The target is a helix-turn-helix domain-containing protein from Streptomyces.

Target sequence: MTTATLPKCTTLAEIAATWPPTASVAEVAAVSGFSKSALYAAIARGECPFQTLQVGGKTRIITASLLRVMSGEPDPQPPAPAGLRVA

Starting nanobody, numbered sequentially along the chain: QVQLQESGGGLVEAGGSLRLSCLGSGLSSSFATVGWFRQAPGKEREFVASIYLPLGSTNYADSVKGRFTISRDNAKNTVYLQMSSLKPEDTAVYYCAGYLFSGRRVWGQGTQVTVSS

Computed backbone of the complex, before any changes:
Amino acid sequence: MTTATLPKCTTLAEIAATWPPTASVAEVAAVSGFSKSALYAAIARGECPFQTLQVGGKTRIITASLLRVMSGEPDPQPPAPAGLRVA
Amino acid sequence: QVQLQESGGGLVEAGGSLRLSCLGSGLSSSFATVGWFRQAPGKEREFVASIYLPLGSTNYADSVKGRFTISRDNAKNTVYLQMSSLKPEDTAVYYCAGYLFSGRRVWGQGTQVTVSS
């Protein structure tokens, strides 16, 4: 882990440690490389790589999904080997 | 129709280097994340490295940090894994995999890397 100082940004480790199980679209926009409007448009088209759910009529993004996609690591549950029949 | 195809595997002596390529039609426009996994005989598939394309940020398993480098060439729709200081325990089938912007995960067919001692 480098200690070099860079422009401040929220790290994936920080998100994993401090964020609740869901986050607002605005919060995800701040860390994901997408604008808020791009995320809403992507969600409406079914082209958002993050899992979403509706809470009280509002769209929320599942924090674990954000972490899986951005890190590229498998989720804590064993992932199904998509695209493989026999390993 | 989105597919990933690995290439560049082979036999290499310990301490050597090898560069894997992952080509995907529309890779730079259709994938949020592209990365590499590996599976050694009798072991579970494990994460190696990834690149999150919207930001260009990379992630590495601890076992390969400092030895492997993931990179991309958007013009060629290709992601590379440069492997250096190879060890016999790096022997495995290496799979390219990614998350599409739709949220679907796509896997390549795999390429064998064998590191002789």

All structures and outcomes here are computed from a model of the interface, and none has been measured.

## Candidate 1: F101E

Q: What does F101E, in the binder's CDR3, do to the starting design?

A: Predicted binding is far weaker. F101 lies against target F34 and P49 and shares a backbone hydrogen bond with target C48. With glutamate, the model cannot place the binder reliably. A negative charge probably suits this nonpolar patch poorly, especially near target E47. The starting design remains the current lead.

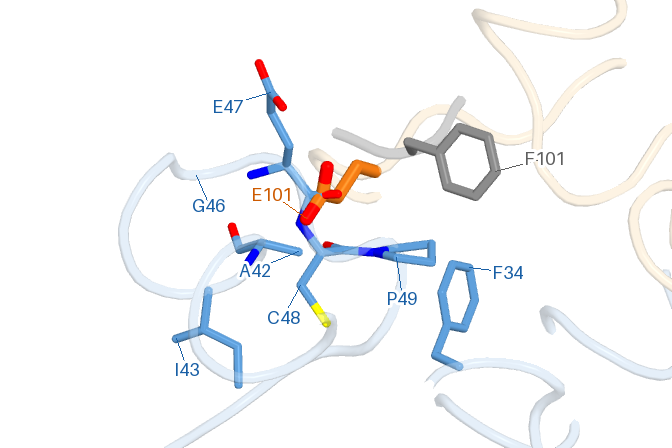
F101E is laid onto the earlier pose near target F34, E47, C48 and P49, with the old side chain gray, the new one orange and target residues blue. Dashes in these pictures mark polar contacts in a single prediction; the text counts only contacts that most of the models share.

## Candidate 2: F101V

Q: How does valine fare at the same position, as F101V?

A: It is superior by the score and becomes the current lead. V101 gives up the ring's contacts with target F34 and P49 but keeps the backbone hydrogen bond to C48, while binder P54 gains contact with target G33. A smaller, uncharged side chain may let the binder's loops settle more comfortably.

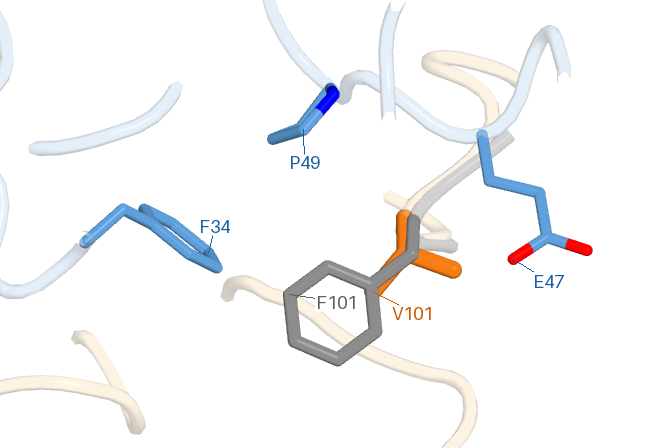
F101V is shown with target F34, E47 and P49.

## Candidate 3: Y52F

Q: What follows when Y52F removes a hydroxyl from CDR2?

A: The candidate is far less likely to bind, by the model, and is set aside. Binder Y52 rests against target S32, V69 and M70 and hydrogen-bonds to the S32 backbone. Phenylalanine keeps the ring, yet no dependable pose emerges, which suggests that the hydroxyl's bond is an important anchor.

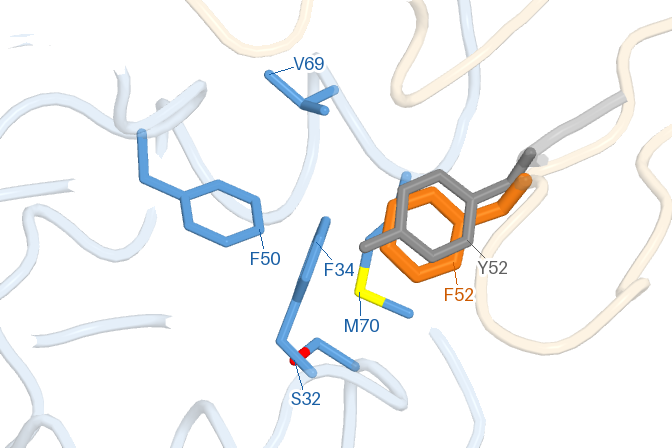
Y52F is shown with target S32, F34, V69 and M70.

## Candidate 4: L55G

Q: What is the effect of L55G, further along CDR2?

A: The mutation is predicted to destabilize the complex greatly, so L55 stays. The leucine covers target loop residues S32 and G33, and with glycine the binder's placement becomes uncertain. Losing that cover, loosening CDR2, or both could be responsible.

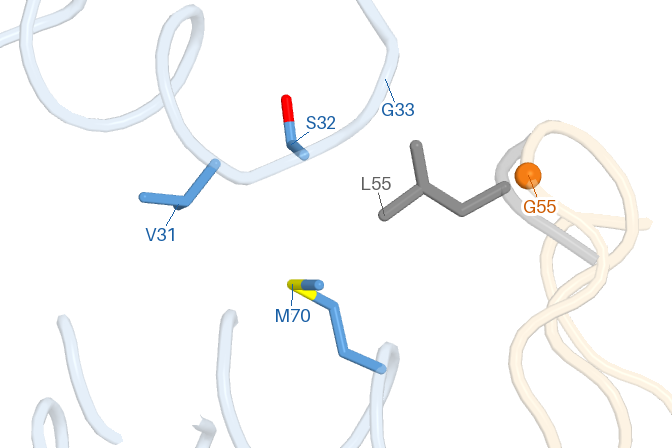
L55G is laid onto the earlier pose beside target V31, S32, G33 and M70.

## Candidate 5: G103V

Q: How does G103V, in CDR3, compare with the current lead?

A: It is far inferior by the score and is dropped. Binder G103 only grazes target C48 and P49, and the valine version has no trustworthy pose. Valine branches right next to the backbone, so it may crowd the target or restrict the shape of CDR3.

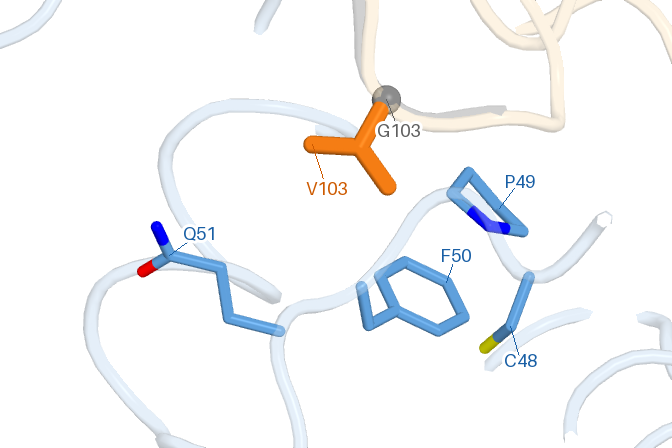
G103V is laid onto the earlier pose near target C48, P49, F50 and Q51.

## Candidate 6: L100Y

Q: What happens when L100Y puts an aromatic ring into CDR3?

A: Predicted binding is about the same, and the current lead keeps L100. Either side chain merely brushes target P49. Nearby, binder Y99 gains contact with target G72 and a hydrogen bond to the E73 backbone, and V101 meets target E47, while binder R105 loses its bond to the G72 backbone. These shifts may offset one another.

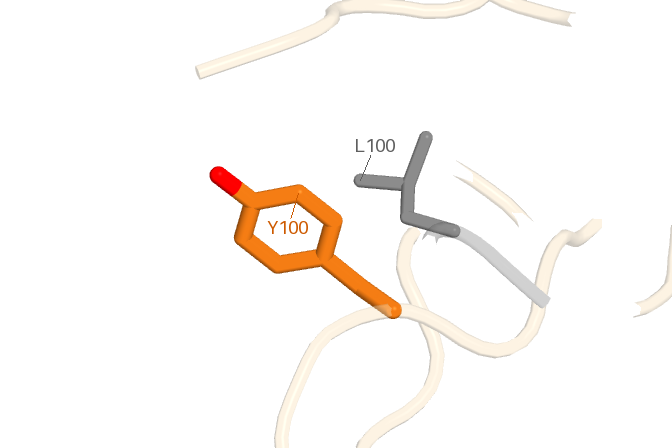
L100Y is shown with no target residue close enough to be drawn.

## Candidate 7: G103D

Q: What does an acidic side chain do at position 103, as G103D?

A: It is predicted to stabilize the complex and is carried into the current lead. Where glycine hardly reached the target, D103 forms a salt bridge with R68 and a hydrogen bond with S65, both in a target helix. It also lies against Q51 and bonds backbone to backbone with P49.

Binder S102 gains a backbone bond to target C48 and contact with Q51, and Y99 reaches target G72, although R105 loses its bond there. Unlike valine, aspartate offers a charged, hydrogen-bonding tip to these polar neighbors, which plausibly explains the difference.

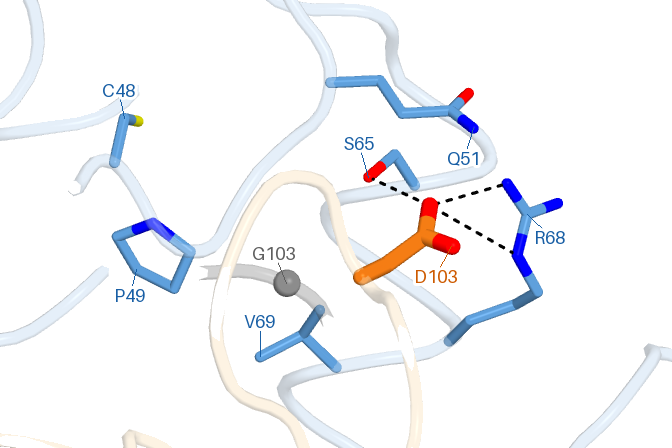
G103D is shown with target P49, Q51, S65 and R68.

## Candidate 8: L100M

Q: How does a flexible methionine fare in CDR3, as L100M?

A: The score is essentially unchanged, and the mutation is not kept. L100 skims target E47, C48 and P49, and M100 skims C48 and P49. As with tyrosine, this side chain seems too peripheral to matter much.

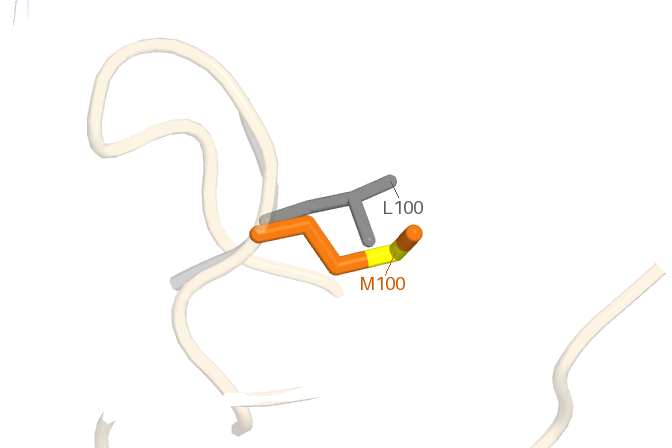
L100M is shown without target residues, as none is near enough to be drawn.

## Candidate 9: T33N, Y99V and L100V

Q: What comes of combining T33N in CDR1 with Y99V and L100V in CDR3?

A: Predicted binding is stronger, and all three enter the current lead. Binder N33 keeps threonine's hydrogen bond to the target V69 backbone. V99 still touches V69 but gives up tyrosine's contacts with target R68 and G72 and its bond to the E73 backbone. V100 stays at the fringe.

Meanwhile, binder D103 settles against target R68 and V69, and R105 regains its bond to the G72 backbone. A smaller residue at 99 may make room for them, but no single mutation can be credited.

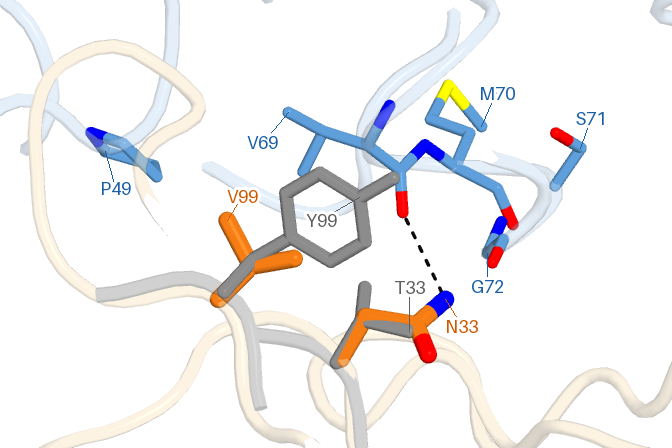
Y99V and T33N are shown near target P49, V69, M70 and G72, with the old binder laid onto the new pose.

## Candidate 10: A32Y, P54F and S102F

Q: What do three aromatic mutations, A32Y, P54F and S102F, do across the CDRs?

A: Together they are predicted to destabilize the complex severely, and none is kept. In the current lead, binder A32 touches target P49, P54 sits against G33 and F34, and S102 bonds through its backbone to C48 and P49. The candidate has no reliable pose. Large rings may overfill these close approaches, though their separate effects are unknown.

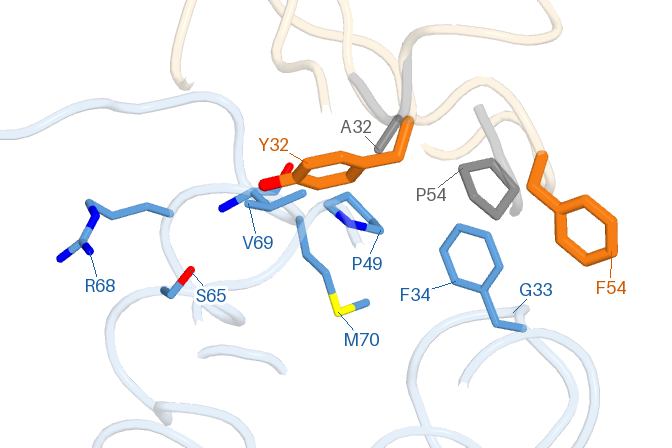
A32Y and P54F are laid onto the earlier pose near target G33, F34, P49 and V69.

## Candidate 11: S102D

Q: What is the result of S102D, which adds an acid beside binder D103?

A: The candidate is about as likely to bind, by the model, so S102 stays. D102 keeps the backbone hydrogen bond to target C48 but loses the one to P49. The new carboxylate gains no partner, which fits a position that works mainly through its backbone.

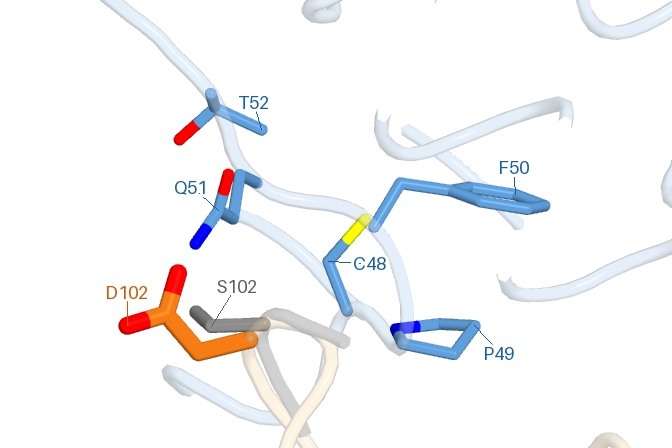
S102D is shown with target C48, P49, F50, Q51 and T52.

## Candidate 12: N33L, Y52I and V99P

Q: How do N33L, Y52I and V99P, one in each CDR, fare together?

A: The set is far inferior by the score, and the current lead stands. Binder N33 and Y52 normally hydrogen-bond to the backbones of target V69 and S32, and V99 touches V69. The model finds no convincing placement for the candidate. Leucine and isoleucine cannot form side-chain hydrogen bonds, and proline may distort CDR3, so any of them could contribute.

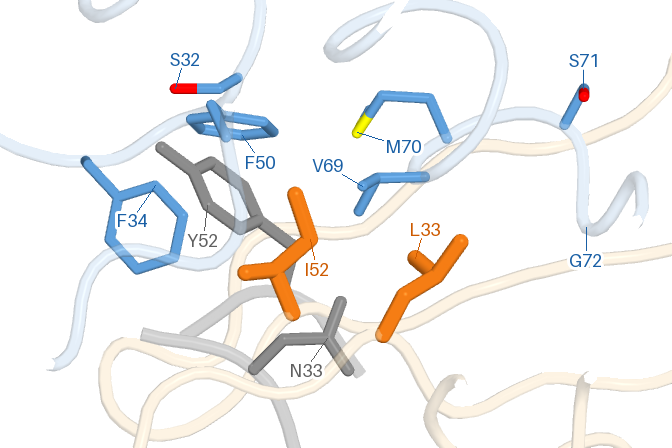
Y52I and N33L are shown with target S32, F34, V69 and M70.

## Candidate 13: Y52F, L55F and S102T

Q: What happens when Y52F is joined by L55F in CDR2 and S102T in CDR3?

A: Predicted binding is much weaker, and the set is discarded. The pose is too uncertain to show whether binder F55 still covers target S32 and G33, or T102 still pairs with C48 and P49. Y52F caused a similar drop alone, so little can be inferred about its companions.

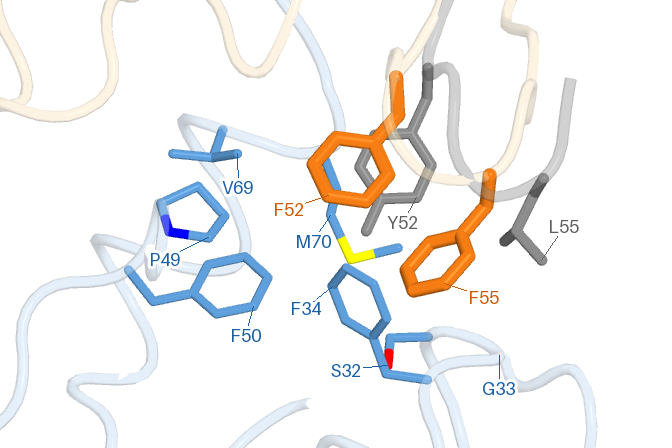
Y52F and L55F are shown with target S32, G33, F34 and M70.

## Candidate 14: P54K

Q: What does P54K do on its own in CDR2?

A: By the model, binding becomes far less likely, and P54 is retained. The proline nestles against target G33 and F34, whereas the lysine version cannot be placed with confidence. A long, charged side chain probably fits this nonpolar spot badly, and proline's rigidity may also help shape the loop.

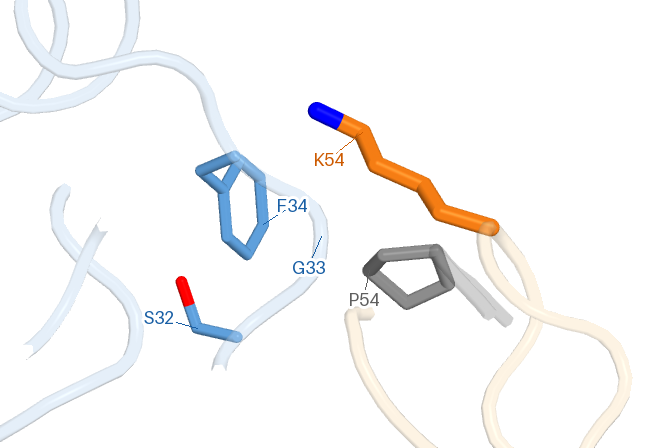
P54K is laid onto the earlier pose beside target S32, G33 and F34.

## Candidate 15: Y52L, L55V and S102N

Q: How does the combination of Y52L, L55V and S102N compare with the current lead?

A: It is far inferior by the score and goes no further, with no dependable pose to inspect. Leucine at binder position 52 lacks the hydroxyl that reaches target S32, valine shortens the cover over S32 and G33, and asparagine enlarges the residue beside C48 and P49. The change at 52 might be enough, but it is not isolated here.

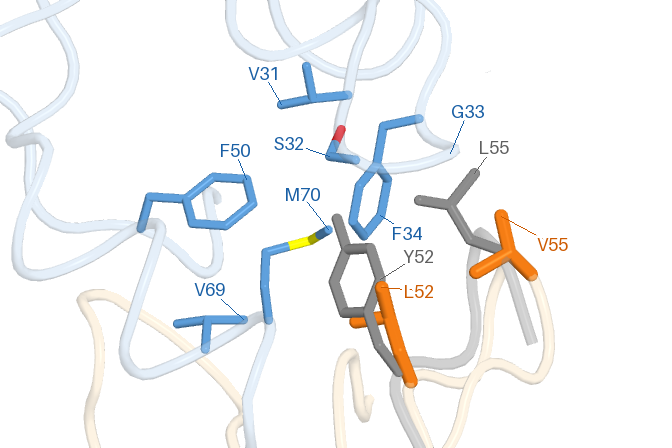
Y52L and L55V are shown with target S32, G33, V69 and M70.

## Candidate 16: D103G

Q: What happens when D103G restores the original glycine in CDR3?

A: Predicted binding is far weaker, so D103 stays. The binder still has a modelled pose, but G103 only brushes target C48 and P49. Gone are the salt bridge to R68, the hydrogen bonds to S65 and P49, and the contacts with Q51 and V69. This reversal supports a central role for the aspartate.

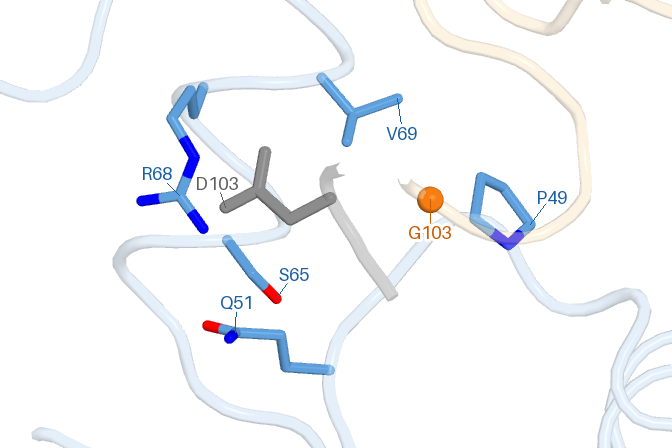
D103G is shown with target P49, Q51, S65, R68 and V69.

## Candidate 17: S50D, Y52W and S102T

Q: What is the effect of S50D and Y52W in CDR2, together with S102T in CDR3?

A: They are predicted to destabilize the complex greatly, and the current lead is unchanged. Binder S50 hydrogen-bonds to the target S71 backbone, Y52 to that of S32, and S102 to C48 and P49. The candidate's placement is unreliable. Aspartate may be repelled by target E73, and tryptophan may be too bulky, but the causes cannot be separated.

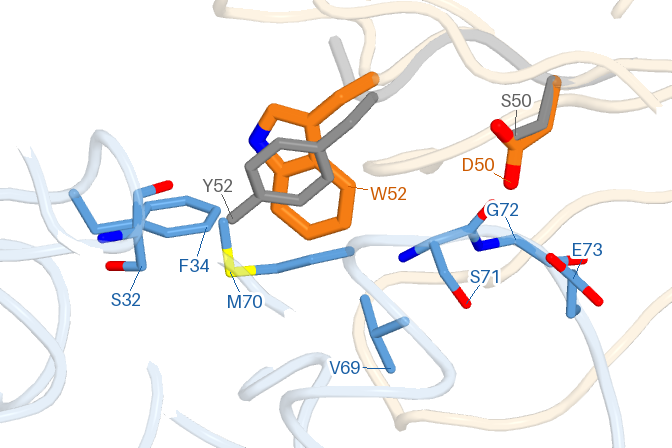
Y52W and S50D are laid onto the earlier pose near target S32, M70, S71 and E73.

## The final design and what the target favors

Candidate 9 is the best overall, carrying T33N, Y99V, L100V, F101V and G103D. Its interface is modelled with confidence, and its predicted binding is far stronger than that of the starting design.

Final sequence: QVQLQESGGGLVEAGGSLRLSCLGSGLSSSFANVGWFRQAPGKEREFVASIYLPLGSTNYADSVKGRFTISRDNAKNTVYLQMSSLKPEDTAVYYCAGVVVSDRRVWGQGTQVTVSS

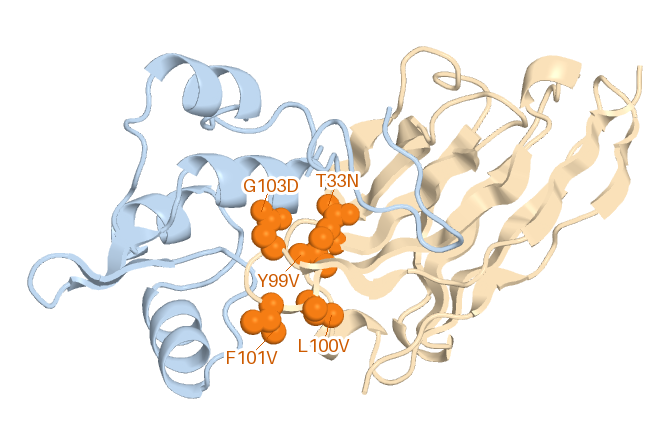
The whole final complex is shown with the target pale blue, the binder pale orange and the side chains that differ from the start as orange spheres.

In CDR3, the predictions favor aspartate at binder position 103, facing target S65 and R68, over glycine or valine. They favor a compact, uncharged residue at 101 and backbone pairing of 102 and 103 with target C48 and P49. Valine suits 99, though it was tested only in combination, and position 100 is tolerant.

In CDR2, they favor tyrosine at 52, bonding to the target S32 backbone, with proline at 54 and leucine at 55 covering the target loop from S32 to F34. Binder N33, S50, N59 and R105 supply hydrogen bonds to the backbones of target V69, S71 and G72, while framework F37 and F47 lie against target G72 to P74. Of these, N59, R105, F37 and F47 were never varied, so their roles rest on the modelled structure.

The predictions argue against removing the hydroxyl at 52, or placing glutamate at 101, lysine at 54 or glycine at 55. They also disfavor adding large rings at 32, 54 and 102 together.